# Swapping side chains on a two-helix binder for YdeA

The target is the putative protease YdeA, and the chemical problem is a mixed surface. The site combines helix residues (Y57, T84, D85, H88, R89, R91, T92, Q93, T110, V112) with loop residues (D82, H94, G111, H115, K148). Acids, bases, histidines and small polar groups lie close together, with few greasy patches. A binder must therefore bury enough surface to hold on while answering charges and hydrogen-bonding groups.

Everything here is computed, not measured: the structures are modelled, and every effect on binding comes from a structure prediction model's scoring of the interface. Whether any of these designs binds in reality is unknown.

Target sequence: MPRIALALTEDFADWEPALLIAAARGYLGVDIVTASPDGAPVTSMGGLNVTPDMAYYELDPETIHALVIPGGLIWEKGAAPDFTDLVHRFRTQHRVVAGICAAASALAGTGVLNHVAHTGNSVDSHSKYESYQGAEHYRDQPQAVSDKGIITAPGSAPVTFAAEVLKALDLWGPEAEAEIAVFSAEHR

Starting binder sequence: SIEEEIQDKKDDIEDKLFFIEYSEKKLKDDKSLSEKERAQFKKNIAIVKKVIEKLIKEIEELEKQL

A model of the two together, with the target as the first chain:
């Protein structure tokens, strides 16, 4: 059974990972582990207090199949952690890595978007990172993009973000599709 | 195609070389790293170097099929 790590920060955007982790754990029986930079509790944008299971350095790509990074207000406050080591530890073992909103731009900063199709809030947000050389692979679209085990999304796309992570883990079947697809109905 | 597989592996090597360069610079320049953090970077560099060697051999094998 796949295991998903949720790499949380202070002020993480509650809605961005919520559908993914609820569907994965609640409907599909996926093990979800949570981490913060040093293992200390964090408070979400919505005011939820989370005591994580571990610190980032304790996350083990040998046993964890996907690393998921939500965005949040901490990037606007200039206090977001550097994800380069964590992301490359997972990519070295060919694990799924997913970033949404400001975290998609954080992935751009790690260099892992330079040769894969991807999206985010904007190409301009990614271009603020000097290590980003992937603009020719940026797709300006509202839905999540998945390529070679890397999933990226704008902060407004939690539904397709959840779907693409589950697809990359070979968890996308009739049950997963049914549980996720209903969340698109209000945008018709 | 075999050509696409070779290019994917070359791109993977480029990403890993970036990580090694980043990590070596961090070890040199960041005086705030703890002993545990420094050991983690050194371990990761060693692992990534071995993965690069494996990727090079895989590319050589794929090139024989062209």

The binder is a 66-residue minibinder. In its starting model, helix 1 supplies D8 (salt bridge with target K148), D11 and E14 (both against target H115, E14 with a hydrogen bond), F18 (against target T110, G111 and S131), F19 (against target H88) and Y22 (hydrogen bond to target D82, contact with T84). Helix 2 adds F41 against target D85, N44 with a hydrogen bond to D85 and contact with R89, and V48 against target T92. This design is the first baseline. Each variant is compared with the baseline of the moment, which changes only when a variant is predicted to do better.

## E14->N

Is the E14->N variant predicted to bind the target more strongly?

Result: No, it is predicted to bind more weakly, and the baseline stays. In the baseline, E14 on helix 1 hydrogen-bonds to target H115 and rests against it. With N14 the model no longer settles on a trustworthy placement, so no new contacts can be read. Asparagine is shorter and uncharged, so it probably answers the histidine less well than the acid does.

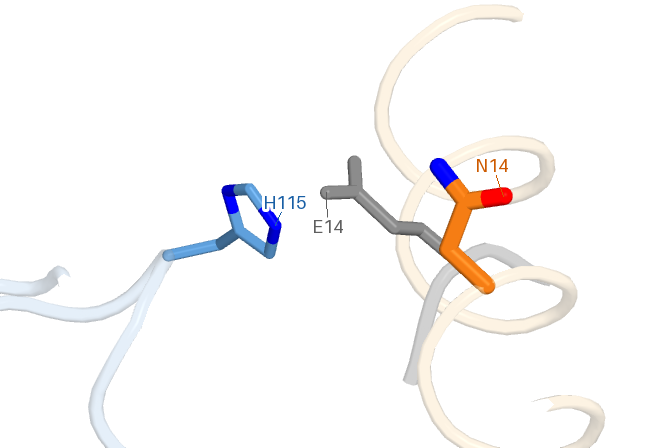
Close-up of the E14->N swap, with the old side chain in gray, the new one in orange and target residue H115 in blue. Dashes in these pictures mark polar contacts in a single prediction; the description keeps to bonds found in a majority of the models.

## F19->N

Assess whether the F19->N variant is likely to gain or lose affinity for the target.

Result: Likely to lose affinity, by a large predicted margin; the baseline stays. F19, on helix 1, lays its ring against target H88. The model cannot place the N19 variant with confidence, so its contacts are unknown. A likely reason is that a small polar amide cannot replace the buried surface of an aromatic ring.

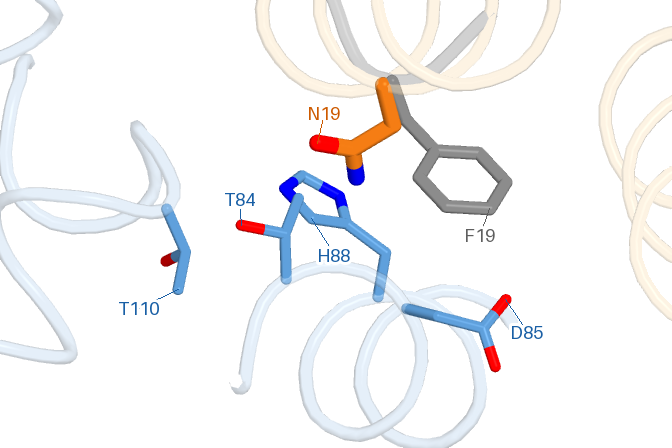
Close-up of the F19->N swap, the variant laid onto the earlier design's pose, with target residues T84, D85, H88 and T110.

## K16->A

Is the K16->A variant going to bind the target worse?

Result: No, about equally well by prediction, so the baseline is unchanged. K16 on helix 1 only grazes target R91 and T92, and A16 has no lasting contact with the target. F18 also loses its contact with target G111. Little was resting on this lysine in the baseline's pose, which probably explains why trimming it costs so little here.

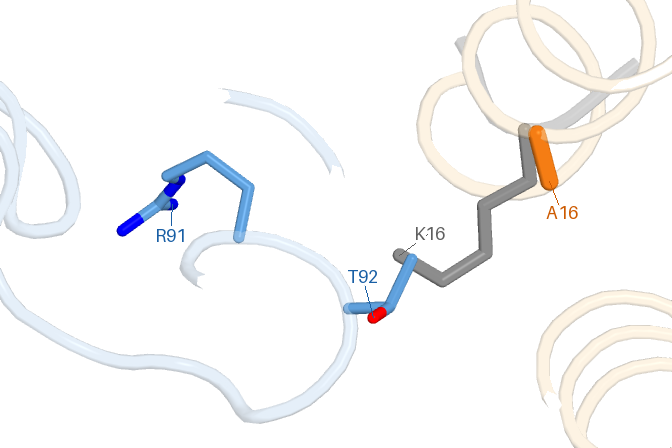
Close-up of the K16->A swap, with target residues R91 and T92.

## D29->N

Is binding to the target diminished in the D29->N variant?

Result: No; it is predicted to be undiminished, and the baseline stays. D29 is on helix 1 but has no stable contact with the target, and neither does N29. Removing a charge this far from the target would be expected to matter little.

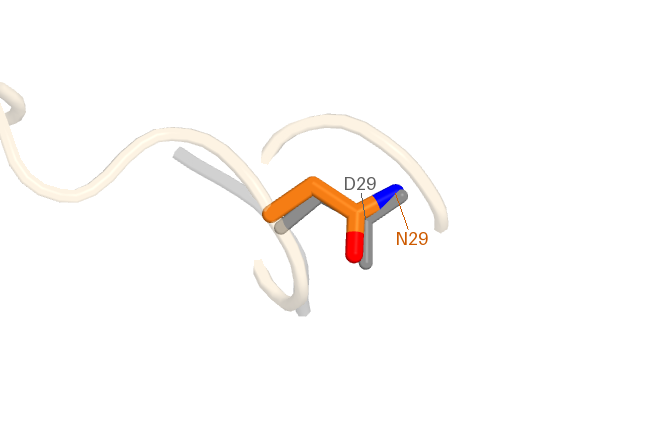
Close-up of the D29->N swap, where no target residue is close enough to be drawn.

## D11->Y

Is the D11->Y variant predicted to bind the target more strongly?

Result: Yes, it appears to bind much more strongly in the model, and it becomes the new baseline. D11 on helix 1 already sits against target H115, and Y11 meets the same residue. The likely gain is that a broad aromatic ring covers more of the histidine than a short acid can. Elsewhere, binder F19 now also reaches target R89 and Y22 reaches D85. In exchange, F18 gives up target G111 and S131, and N44 gives up its hydrogen bond to D85.

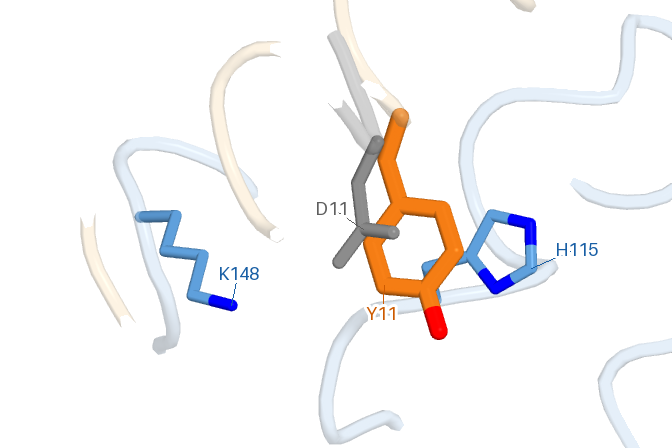
Close-up of the D11->Y swap, with target residues H115 and K148.

## K16->Y

Assess whether the K16->Y variant is likely to gain or lose affinity for the target.

Result: Likely to lose affinity, and heavily, according to the prediction; the baseline stays. In the current baseline K16 lies against target T92, and Y16 touches the same residue. F18 regains target S131 and N44 regains its hydrogen bond to D85, while F19 loses R89. These contacts do not account for so large a drop. Since alanine was tolerated here on the earlier baseline, the bulk of the ring is a more likely culprit than the missing charge alone.

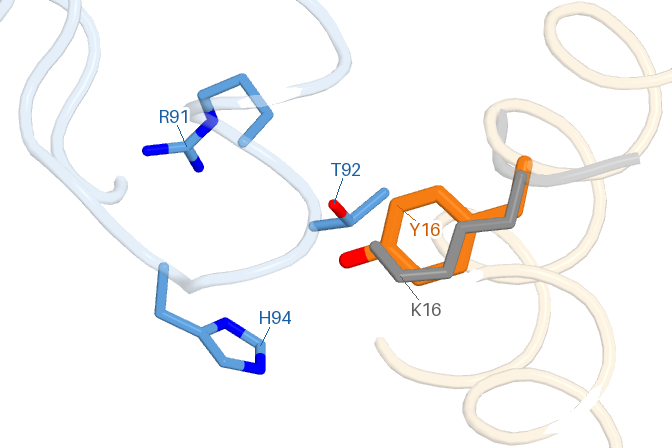
Close-up of the K16->Y swap, with target residues R91, T92 and H94.

## D15->N

Is the D15->N variant going to bind the target worse?

Result: No, better, according to the model, and this variant becomes the baseline. D15 on helix 1 lightly brushes target H88, G111 and V112, and N15 brushes the same three. The one new contact is F18 against target S131. The two side chains are nearly the same size, so the difference probably lies in the lost negative charge, though the contacts do not show why that helps.

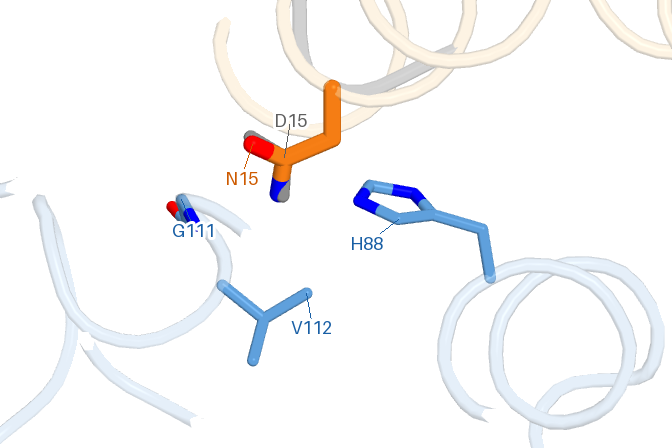
Close-up of the D15->N swap, with target residues H88, G111 and V112.

## E14->Q

Is binding to the target diminished in the E14->Q variant?

Result: Yes, diminished, by prediction, and the baseline stays. E14 hydrogen-bonds to target H115, whereas Q14 merely grazes it, and F18 loses target S131. Glutamine matches glutamate in length, so this variant is informative: it suggests that the negative charge itself matters beside H115, not just the reach of the side chain.

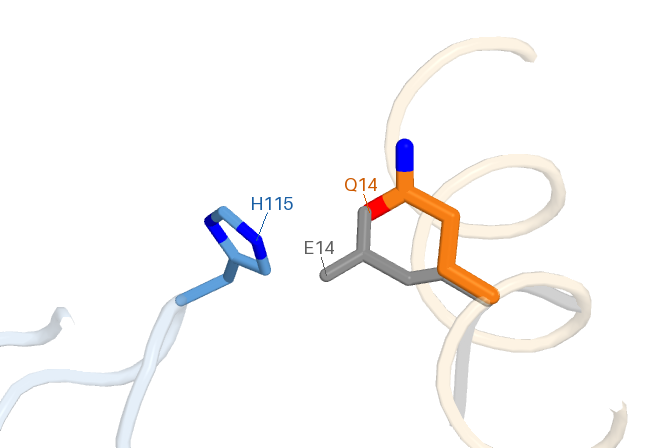
Close-up of the E14->Q swap, with target residue H115.

## Q40->N

Is the Q40->N variant predicted to bind the target more strongly?

Result: No, its predicted binding appears comparable, and the baseline stays. The side chain of Q40, on helix 2, hydrogen-bonds to the backbone of target Y57. The shorter N40 only skims that residue, but binder K36 moves into contact with Y57. That new contact may offset the lost hydrogen bond.

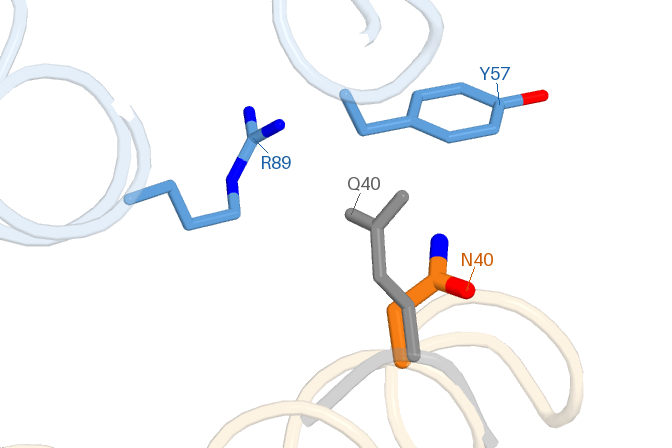
Close-up of the Q40->N swap, with target residues Y57 and R89.

## F19->Y

Assess whether the F19->Y variant is likely to gain or lose affinity for the target.

Result: Likely neither; predicted affinity roughly holds, and the baseline stays. F19 now sits against target D85, H88 and R89. Y19 keeps D85 and H88, adds a hydrogen bond to D85, and drops R89. The ring survives the swap, which probably matters most, and the gain and the loss may roughly cancel.

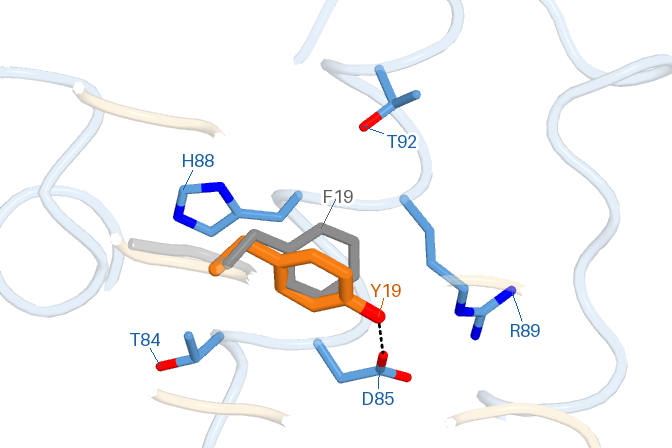
Close-up of the F19->Y swap, with target residues T84, D85, H88, R89 and T92.

## F18->Q

Is the F18->Q variant going to bind the target worse?

Result: Yes, far worse, the model predicts, so the baseline stays. F18 on helix 1 contacts target S131 in this baseline. With Q18 the model finds no placement it trusts, so there are no new contacts to compare. Glutamine has no aromatic ring and is far more polar, which probably makes it a poor stand-in for a side chain that contributes greasy surface.

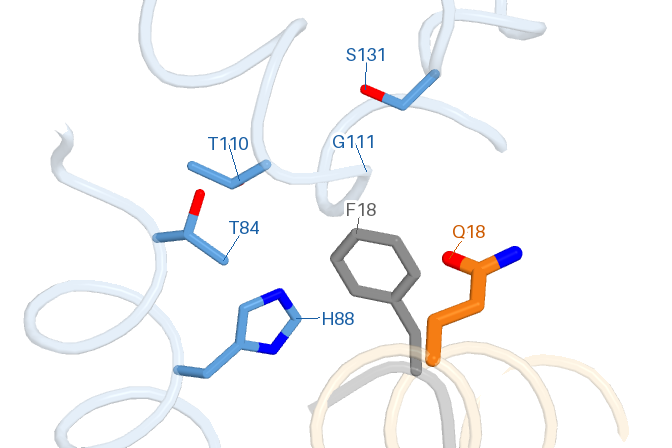
Close-up of the F18->Q swap, with target residues T84, H88, T110, G111 and S131.

## F19->D

Is binding to the target diminished in the F19->D variant?

Result: Yes, strongly diminished in the prediction, and the baseline stays. F19 touches target D85, H88 and R89, and the D19 variant cannot be placed reliably. The swap removes the ring and puts a negative charge where the baseline meets the target's own acid, D85. Either change would be expected to hurt.

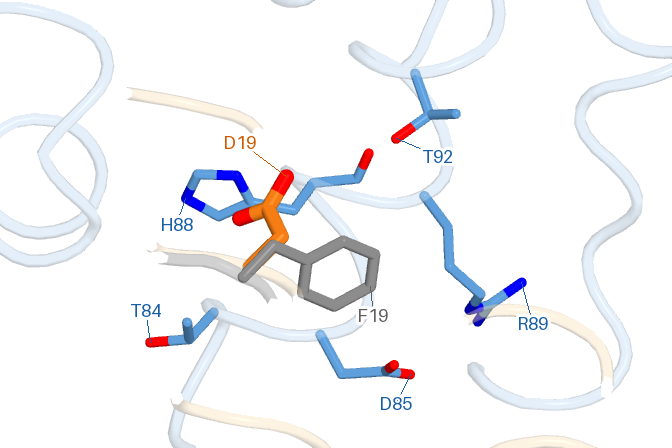
Close-up of the F19->D swap, the variant laid onto the earlier design's pose, with target residues T84, D85, H88, R89 and T92.

## E14->H

Is the E14->H variant predicted to bind the target more strongly?

Result: No, it appears to bind much more weakly in the model, and the baseline stays. The hydrogen bond from E14 to target H115 disappears, H14 finds no lasting contact of its own, and F18 loses target S131. Histidine lacks the acid's negative charge and can itself become positive, so it probably makes a poor partner for another histidine.

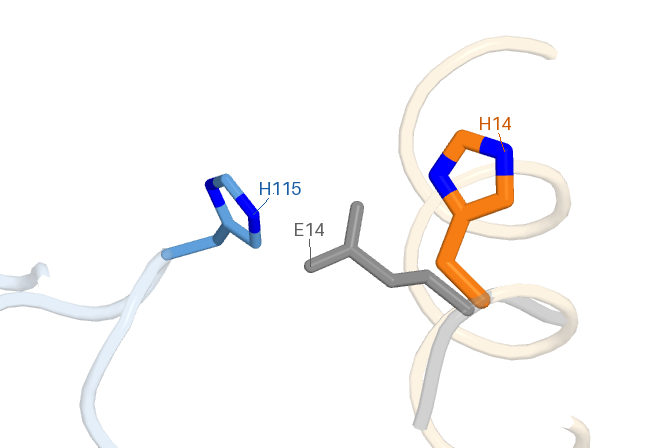
Close-up of the E14->H swap, with target residue H115.

## V48->T

Assess whether the V48->T variant is likely to gain or lose affinity for the target.

Result: Likely to gain affinity, by prediction, and it becomes the new baseline. V48 on helix 2 scarcely meets target T92, while T48 rests firmly against it. Threonine is about the size of valine but carries a hydroxyl, which probably suits a polar neighbor better. Helix 1 gains contacts too: D8 touches target K148, D12 hydrogen-bonds to H94, and the K16 side chain hydrogen-bonds to the backbone of R91. F18 loses S131, as it also did in the favorable D11->Y swap, so that contact alone is a poor guide.

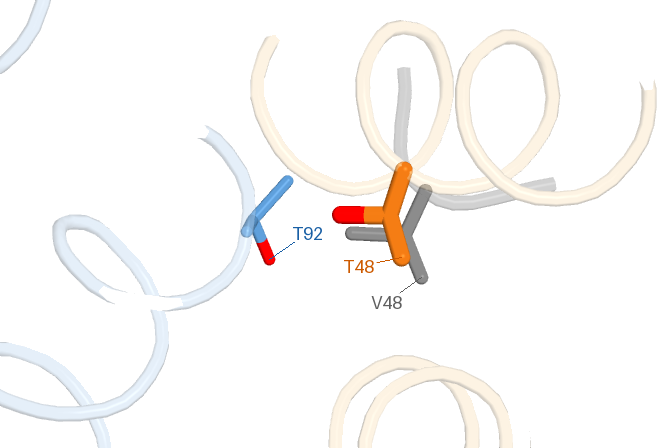
Close-up of the V48->T swap, with target residue T92.

## F19->Y on the T48 baseline

Is the F19->Y variant going to bind the target worse?

Result: No, about equally well in the prediction, and the baseline stays. This time Y19 keeps all three of the phenylalanine's neighbors, target D85, H88 and R89, and adds a hydrogen bond to D85. Binder V51 also comes to rest on target T92. More contacts bring no predicted gain; perhaps the hydroxyl's hydrogen bond only repays the cost of burying a polar group.

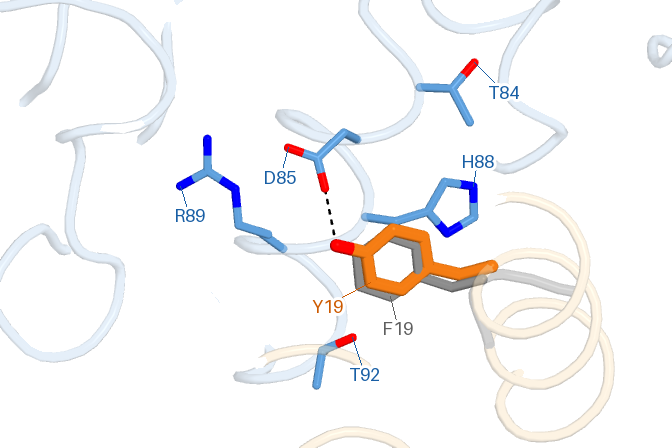
Close-up of the F19->Y swap, with target residues T84, D85, H88, R89 and T92.

## F18->Q on the T48 baseline

Is binding to the target diminished in the F18->Q variant?

Result: Yes, severely diminished, by prediction, and the baseline stays. F18 now lies against target T84 and H88, and Q18 holds on to neither. The partners of F18 have shifted since this swap was first modelled, yet the large loss recurs. That suggests the position needs a hydrophobic ring whichever neighbors it meets.

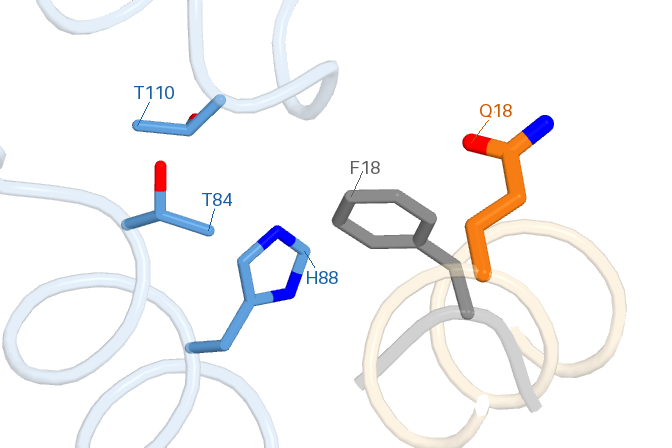
Close-up of the F18->Q swap, with target residues T84, H88 and T110.

## F41->H

Is the F41->H variant predicted to bind the target more strongly?

Result: No, it appears comparable in the model, and the baseline stays. F41 on helix 2 sits against target D85, which H41 only grazes. Binder N44 gains a hydrogen bond to the same aspartate, and this may make up for the weaker contact.

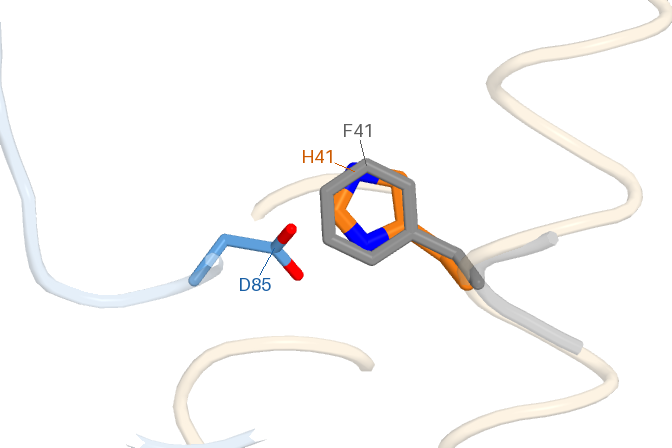
Close-up of the F41->H swap, with target residue D85.

## F41->Y

Assess whether the F41->Y variant is likely to gain or lose affinity for the target.

Result: Likely neither; affinity probably holds, by prediction, and the baseline stays. Y41 rests on target D85 just as F41 does. The ring is kept, and the added hydroxyl forms no new contact in the model, which fits an unchanged outcome.

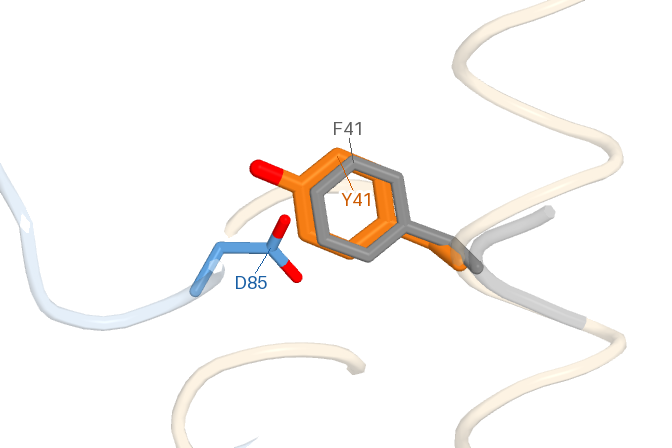
Close-up of the F41->Y swap, with target residue D85.

## The best design

The best design carries D11->Y + D15->N + V48->T, and it is predicted to bind far more strongly than the starting design. Its modelled interface is confident.

Final binder sequence: SIEEEIQDKKYDIENKLFFIEYSEKKLKDDKSLSEKERAQFKKNIAITKKVIEKLIKEIEELEKQL

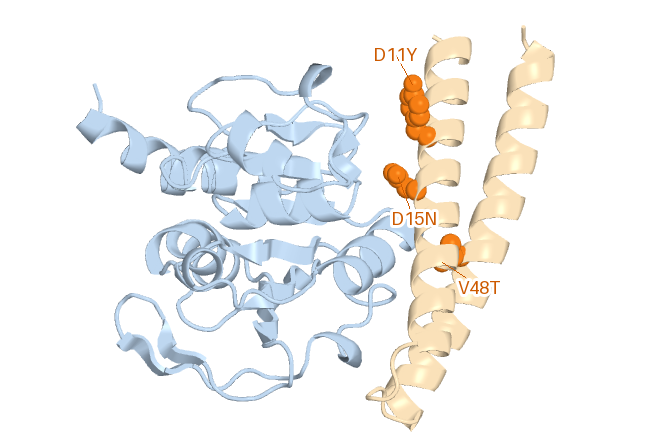
The whole final complex, with the target in pale blue, the binder in pale orange and the side chains that differ from the start shown as orange spheres.

## What this target wants from a binder

The predictions favor a helix 1 that carries most of the interface. Positions 18 and 19 need aromatic rings. At 18, glutamine is heavily penalized on two baselines. At 19, phenylalanine and tyrosine are interchangeable, while asparagine and aspartate fail badly. These rings work around target T84, D85, H88 and R89.

Position 14 wants glutamate facing target H115. Asparagine, glutamine and histidine all lose, so both the charge and the reach of the acid appear useful. Position 11, facing the same histidine, favors tyrosine over aspartate, so one histidine can be served by an aromatic ring and an acid together.

Position 15 favors asparagine over aspartate, for reasons the contacts leave unclear. Position 16 should not carry a tyrosine. Alanine was tolerated there on the first baseline, but the lysine later gains a hydrogen bond to the backbone of target R91, so that tolerance may no longer hold.

On helix 2, position 48 favors threonine beside target T92. Position 41 is forgiving: phenylalanine, tyrosine and histidine come out alike against target D85. Position 40 accepts glutamine or asparagine near target Y57, and position 29, away from the interface, accepts either aspartate or asparagine.

D8, D12, Y22 and N44 also touch the target in the final model, at K148, H94, D82 with T84 and D85, and R89 respectively. No swap tests them, so their importance remains open.

In short, the predictions favor keeping the aromatic core, matching H115 with an acid and a ring, and placing small polar groups where the target is polar. They advise against polar replacements at 18, small polar or acidic ones at 19, and loss of the acid at 14. Extra contacts alone are no promise of a better design.